The target is 60S ribosomal protein L37 from a viral metagenome: MATHTKRRKSVTRGWRKQAPGKHQRTTMRKRCGKKCFLGAKGRFPICKKQTCKVDKRGVYAAFIRARQWGHSAIAKKAKKTLRKIRSMTQKRQ

The starting binder is a nanobody: QLQLVESGGGLVQAGGSMRLSCAASRNIAGLLVGWHRQAPGKQRELVAKIKGTSTSYADSVKGRFTISRDNTKNTVYLQMNSLKVEDTAVYYCAAFNLDTQDFYWGQGTQVTVSS

Predicted starting complex, target first:
Amino acid sequence: MATHTKRRKSVTRGWRKQAPGKHQRTTMRKRCGKKCFLGAKGRFPICKKQTCKVDKRGVYAAFIRARQWGHSAIAKKAKKTLRKIRSMTQKRQ
Amino acid sequence: QLQLVESGGGLVQAGGSMRLSCAASRNIAGLLVGWHRQAPGKQRELVAKIKGTSTSYADSVKGRFTISRDNTKNTVYLQMNSLKVEDTAVYYCAAFNLDTQDFYWGQGTQVTVSS
């Protein structure tokens, strides 16, 4: 039982297990199209593996990596996507 | 698995120069490799990156720092000239595979620039 191996408290917790692998990204590029990838060639995936469903943890992971490595356009796309997800889940009246 | 080991850090006088090395445990051709730094109380920031022959630098170091690589030695270098006190930080080598999304950090090397 590995319950003492606590992972860092982060906005991307659990994403590594849900992120698509290389083979899955190939299939998802055909099935889901550009909405699941912020970069070319299946790079910076943001959908849960084997789905076309955007996962906010994946968007945060892409944002972190894009900022970390100076990919400004991808970082902007990630930020825009996070704002869209936030507005869709809020009940404003 | 890829291990990255930095060396070459230490104490240097402002205006001086220092060269950092990052030795990789295996072939780094095709990877995006770079140097990040973390000053006390600040977040880690990208300083320089190289992929193939393409290089890029943070505005704060442009013209003073030069990143280079020797793929036959699996080593990436950071030549730092005209050092400023503001360059004081722990410098980390990092590598990123754009295709697999795997990333790797070194343990870091301290650079201290005294006035």

The site combines helical target residues, including Arg25, Ala61, Arg65, Gln68 and Trp69, with loop residues Lys41 to Pro45, Gly70 and His71. At the start, the binder's CDR3 lies against the target's Arg43, Phe44, Pro45 and Arg65, while residues from the framework and all three CDRs surround target Trp69. Numbering is sequential along each chain and follows no antibody scheme. Every structure here is computed, and every effect comes from comparing predictions rather than measurements. The parent is the best design so far, from which each variant is made.

Problem. If CDR3 had tyrosine in place of Asp99 and methionine in place of Gln101, would predicted binding suffer?

Solution. No, it is predicted to improve greatly. Asp99 makes a backbone hydrogen bond to target Arg25, whereas Tyr99 rests against target Arg25, Gly42 and Arg43 and hydrogen-bonds to the last. Gln101 meets only Pro45 of the target, while Met101 also reaches Trp15, Phe44, Ala61 and Ala62. Nearby, binder Leu98 gains a main-chain hydrogen bond with the backbone of target Phe44. Broader nonpolar packing probably helps, though this variant cannot divide the credit. Both substitutions carry forward.

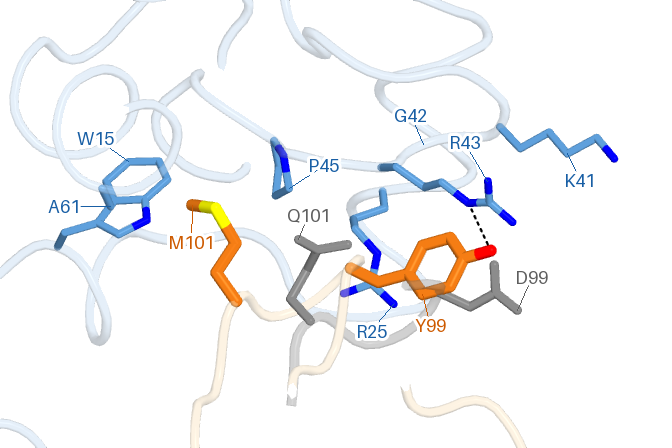
Tyrosine in place of Asp99 and methionine in place of Gln101, with old side chains gray, new ones orange, and target residues including Trp15, Arg25, Arg43 and Pro45 blue. In every panel, a dashed line is a polar contact in that particular model; only those that persist from model to model count as bonds in the text.

Problem. Would leucine in place of Phe96, in CDR3, be a gain or a loss for binding?

Solution. A predicted gain. Leucine keeps the contacts with target Arg65 and Trp69 but gives up Phe44. Binder Met101 now reaches target Arg65, and binder Tyr99 loses its hydrogen bond to target Arg43. The smaller side chain may let the loop settle better among its present neighbours. This variant becomes the parent.

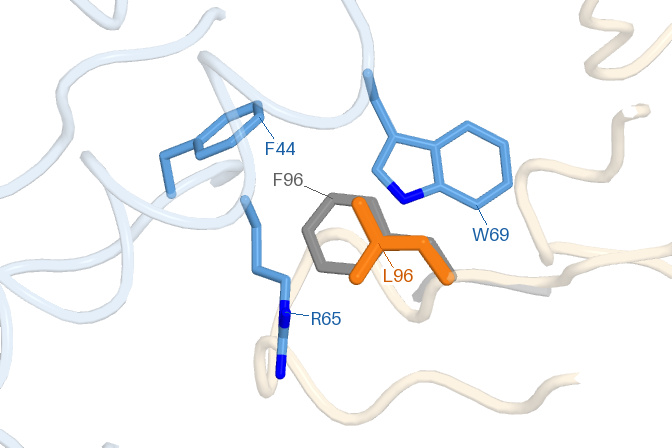
Leucine in place of Phe96, beside target Phe44, Arg65 and Trp69.

Problem. How should we classify the effect on affinity of glutamine in place of Met101 in CDR3: enhancing, neutral or detrimental?

Solution. Detrimental, by prediction. Glutamine still lies against target Phe44, Ala61 and Arg65, losing only Ala62. The two side chains are similar in length, so the likely cost is a polar amide in a largely nonpolar patch. Met101 stays.

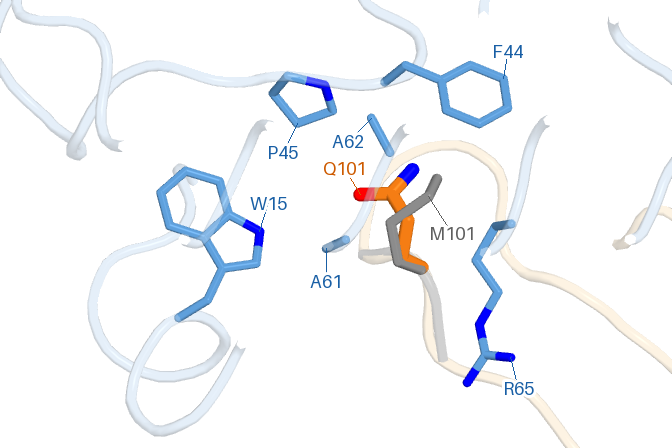
Glutamine in place of Met101, with target Phe44, Ala61, Ala62 and Arg65.

Problem. How does a variant with valine in place of Thr100 and threonine in place of Tyr104, both in CDR3, bind compared with the parent?

Solution. It is predicted to bind much more weakly. Neither original residue has a lasting contact with the target, nor does Thr104, and Val100 only grazes target Trp15, Ala19 and Pro20. The contacts do not explain the loss, although either substitution might disturb the loop's shape. Neither is kept.

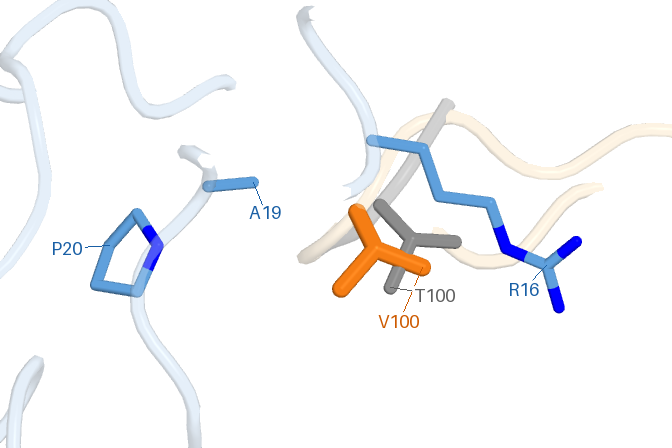
Valine in place of Thr100, near target Arg16, Ala19 and Pro20.

Problem. Does aspartate in place of Tyr99, in CDR3, compromise recognition of the target?

Solution. Yes, modelled recognition suffers badly. Aspartate forms a salt bridge with target Arg43 and a backbone hydrogen bond to Arg25, but the ring's packing across these residues and Gly42 is gone. Binder Leu98 loses its backbone bond with target Phe44, and binder Met101 trades target Ala61 for Pro45. Pairing charges apparently cannot replace a ring that covers the target and may also position the loop. Tyr99 stays.

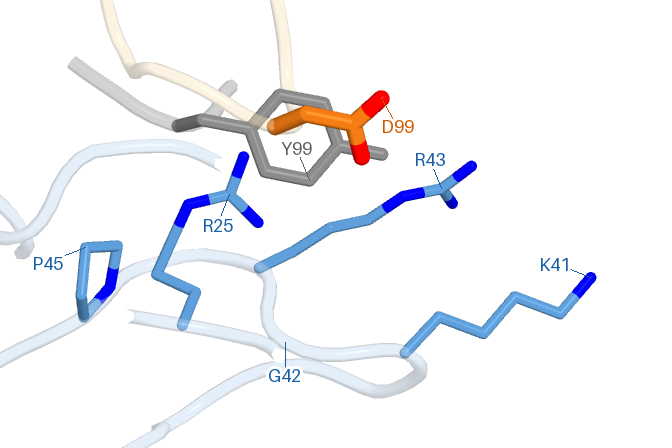
Aspartate in place of Tyr99, with target Arg25, Gly42 and Arg43.

Problem. Suppose we need a binder at least as good as the parent. Does valine in place of that same Tyr99 clear the bar?

Solution. No, its predicted binding falls far short. Valine keeps contact with target Arg25 but misses Gly42 and Arg43, and binder Met101 again leaves target Ala61. Since a short acidic residue and a short nonpolar one both do poorly, tyrosine's reach and flat face seem to be what count. The parent is unchanged.

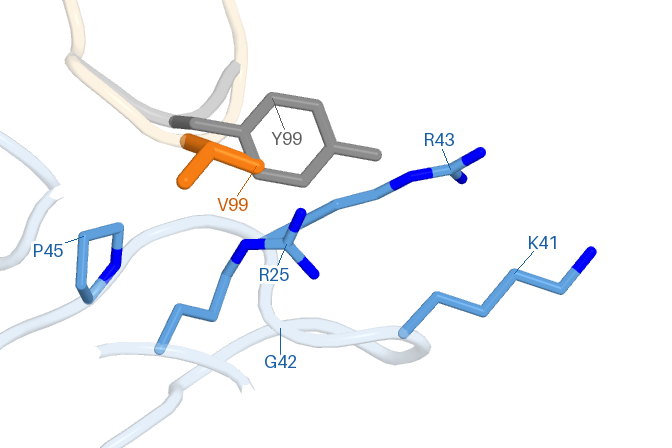
Valine in place of Tyr99, with target Arg25, Gly42 and Arg43.

Problem. If CDR1 had isoleucine in place of Val33, would binding suffer?

Solution. No, it is expected to hold steady. Either residue only brushes target Trp69, so the added carbon finds little to engage. The parent keeps valine.

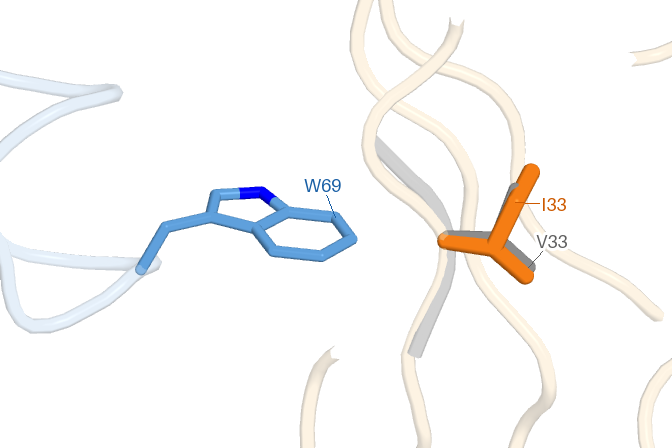
Isoleucine in place of Val33, near target Trp69.

Problem. Would aspartate in place of Leu98, in CDR3, be a gain or a loss for binding?

Solution. Neither one, in the prediction. Like leucine, aspartate sits against target Arg43 and Phe44 and hydrogen-bonds to Phe44, backbone to backbone. It adds a salt bridge with target Arg43, but the cost of stripping water from the charges may cancel the benefit. Leu98 remains.

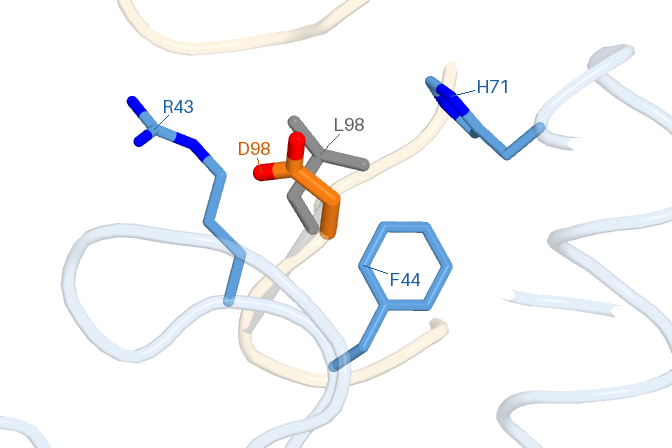
Aspartate in place of Leu98, beside target Arg43, Phe44 and His71.

Problem. Is valine in place of Phe103, late in CDR3, enhancing, neutral or detrimental for affinity?

Solution. Enhancing, as computed. Phenylalanine leans on target Arg65, while valine contacts both Arg65 and Trp69. That a smaller residue gains a partner suggests that its compact, branched shape fits this corner better than a rigid ring. Val103 joins the parent.

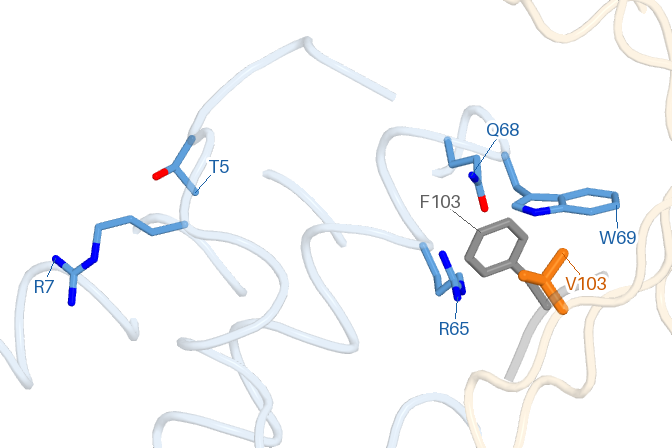
Valine in place of Phe103, with target residues including Arg65, Gln68 and Trp69.

Problem. Compared with this parent, how does a variant with aspartate in place of Met101 in CDR3 bind?

Solution. Far more weakly, the prediction says. Aspartate retains contact with target Ala61 and the backbone hydrogen bond to Arg65, and adds a salt bridge with that arginine. However, methionine's packing against target Phe44 and Arg65 disappears. Binder Val103 also loses target Trp69, although binder Tyr99 regains its hydrogen bond to target Arg43. Together with the glutamine result, this points to a need for a long nonpolar side chain. Met101 is retained.

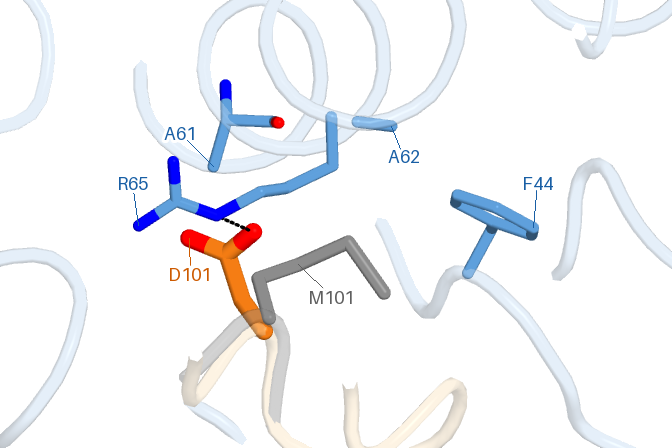
Aspartate in place of Met101, among target Phe44, Ala61, Ala62 and Arg65.

Problem. Do methionine in place of Ala95 and glutamine in place of Leu98, both in CDR3, compromise recognition?

Solution. No, predicted recognition is essentially unaffected. Position 95 hardly meets target Trp69 with either residue. Gln98 preserves leucine's contacts with target Arg43 and Phe44, including the backbone bond, which needs no particular side chain. Binder Val103 slips off target Trp69 with no evident net cost. Neither substitution carries forward.

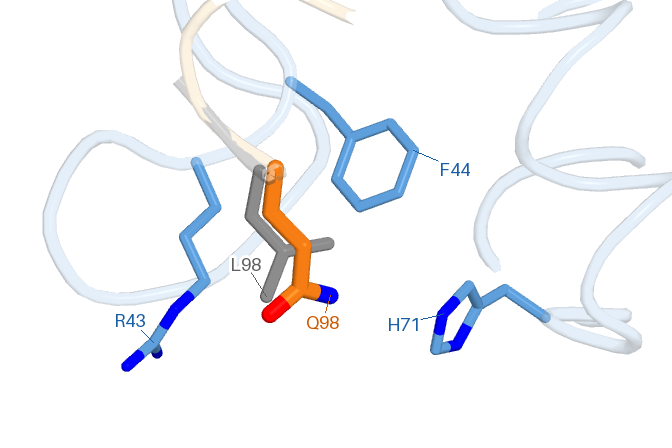
Glutamine in place of Leu98, beside target Arg43, Phe44 and His71.

Problem. If the bar is binding at least as well as the parent, does leucine in place of Gly34, in CDR1, clear it?

Solution. No, it is predicted to miss by a wide margin. Gly34 lies just within reach of target Trp69. The variant cannot be placed reliably on the target, so it has no contacts to interpret. Glycine has no side chain, and leucine may fill space that the tryptophan needs or strain the nanobody itself. Glycine stays.

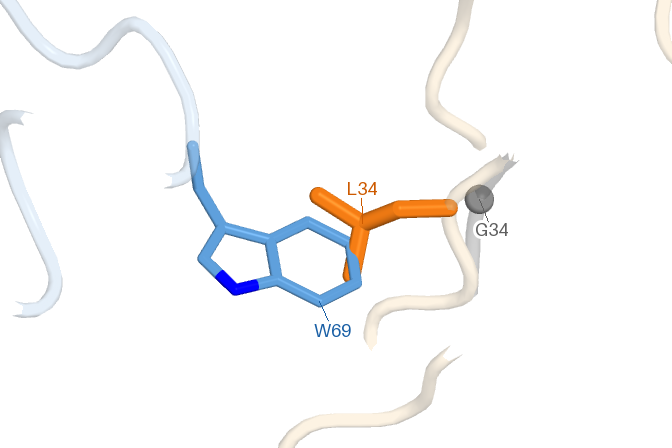
Leucine in place of Gly34, with the variant laid onto the parent's pose near target Trp69.

Problem. If CDR3 now had phenylalanine in place of Leu96, would binding suffer?

Solution. No, modelled binding holds steady. The ring recovers contact with target Phe44 and keeps Arg65 and Trp69. Leucine has the advantage when binder position 103 is phenylalanine, but not now that it is valine. Perhaps two rings crowd each other around target Arg65, whereas one can be accommodated. The parent keeps Leu96.

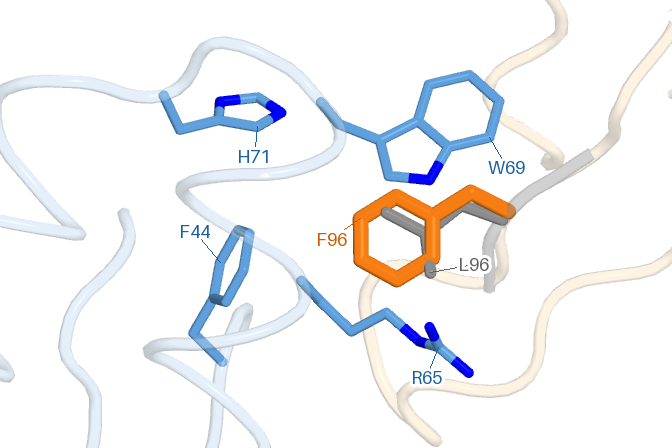
Phenylalanine in place of Leu96, with target Phe44, Arg65, Trp69 and His71.

Problem. Would tyrosine in place of Leu98, together with tryptophan in place of Asp102, both in CDR3, be a gain or a loss for binding?

Solution. A predicted loss. Tyr98 keeps leucine's contacts and adds packing and a hydrogen bond with target His71. Trp102 lies against target Arg16, which aspartate only skims. These added contacts do not account for the result. Extra bulk, or the removal of a negative charge near a basic target, might, but neither substitution can be singled out. Both are dropped.

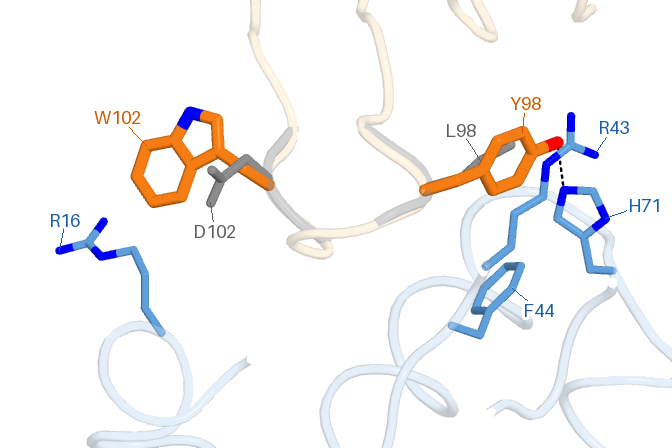
Tyrosine in place of Leu98 and tryptophan in place of Asp102, with target Arg16, Arg43, Phe44 and His71.

Problem. Which describes the effect on affinity of valine in place of Leu32, in CDR1: enhancing, neutral or detrimental?

Solution. Neutral, as modelled. Both side chains rest on target Trp69, so the shorter one appears to supply enough nonpolar surface. Leu32 remains.

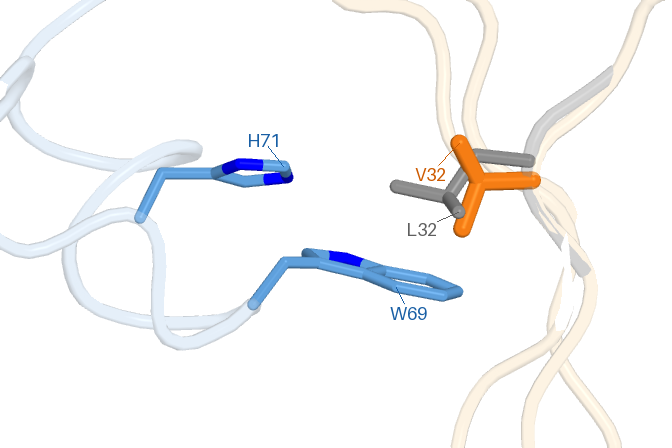
Valine in place of Leu32, near target Trp69 and His71.

Problem. With glutamate in place of Leu32 in CDR1 and methionine in place of Leu96 in CDR3, how does binding compare with the parent's?

Solution. It is expected to be about the same. Glu32 maintains the contact with target Trp69 and adds a hydrogen bond to His71. Met96 keeps target Trp69 but loses Arg65. Both substitutions may be harmless, or their effects may cancel. The parent stands.

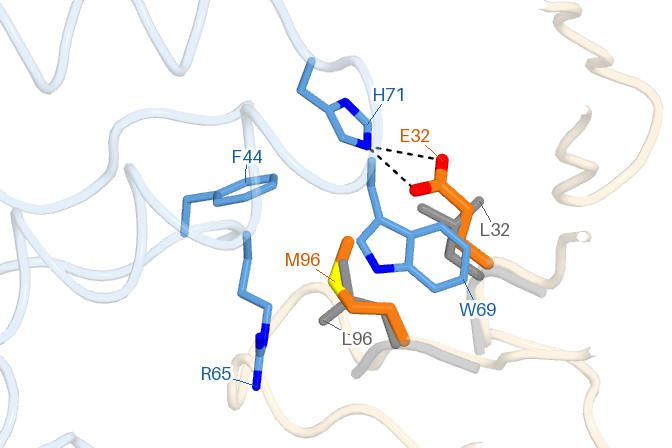
Glutamate in place of Leu32 and methionine in place of Leu96, with target Phe44, Arg65, Trp69 and His71.

Problem. Is recognition compromised by glutamate in place of Lys51 in CDR2, combined with lysine in place of Ala94 in CDR3?

Solution. Yes, severely, according to the prediction. Lys51 sits close to the like charge of target Arg43, and glutamate removes that pairing while making only glancing contact with Arg43 and His71. Lys94 meets target Trp69, as alanine does, but binder His36 loses its packing against target Gln68, and binder Lys49 against target Trp69. Binder Trp105 picks up target Thr5. A long, charged residue plausibly disrupts the fit around Trp69, though neither substitution is tested alone. Neither is kept.

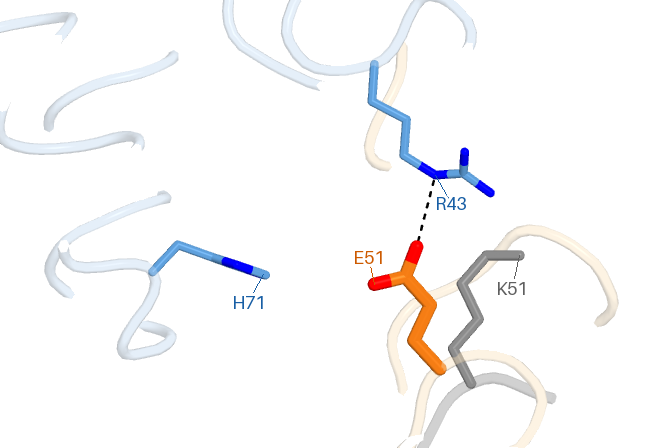
Glutamate in place of Lys51, near target Arg43 and His71.

The best design overall carries Leu96, Tyr99, Met101 and Val103, and is predicted to bind far better than the start, with a confidently modelled interface: QLQLVESGGGLVQAGGSMRLSCAASRNIAGLLVGWHRQAPGKQRELVAKIKGTSTSYADSVKGRFTISRDNTKNTVYLQMNSLKVEDTAVYYCAALNLYTMDVYWGQGTQVTVSS

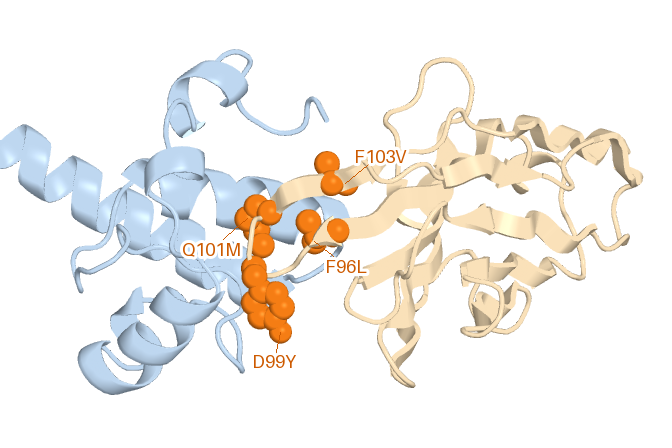
The whole final complex, with the target pale blue, the binder pale orange, and side chains that differ from the start as orange spheres.

What, then, does this target want? The predictions favor a close, largely nonpolar enclosure for its Trp69, supplied by binder Leu32, His36, Leu46, Lys49, Ala94, Leu96 and Val103, with Lys49 also hydrogen-bonding to the tryptophan's backbone. Compact valine is preferred to phenylalanine at binder position 103, and once it is there, either leucine or phenylalanine serves at 96. They also favor a broad aromatic side chain at 99, spanning target Arg25, Gly42 and Arg43, and a long nonpolar one at 101, against target Phe44, Ala61 and Arg65. Binder position 98 holds its backbone bond to target Phe44 with varied side chains, and positions 32 and 33 tolerate conservative changes.

In the binder, the predictions argue against short residues at 99, polar ones at 101 and bulk at Gly34. Less certainly, since the evidence comes from paired substitutions, they discourage lysine at 94 with glutamate at 51, large rings at both 98 and 102, and replacing Thr100 and Tyr104 together. Although the site is rich in arginine, no aspartate that forms a salt bridge with it improves predicted binding. The predictions favor side chains that lie along those arginines and fit the aromatic surfaces beside them.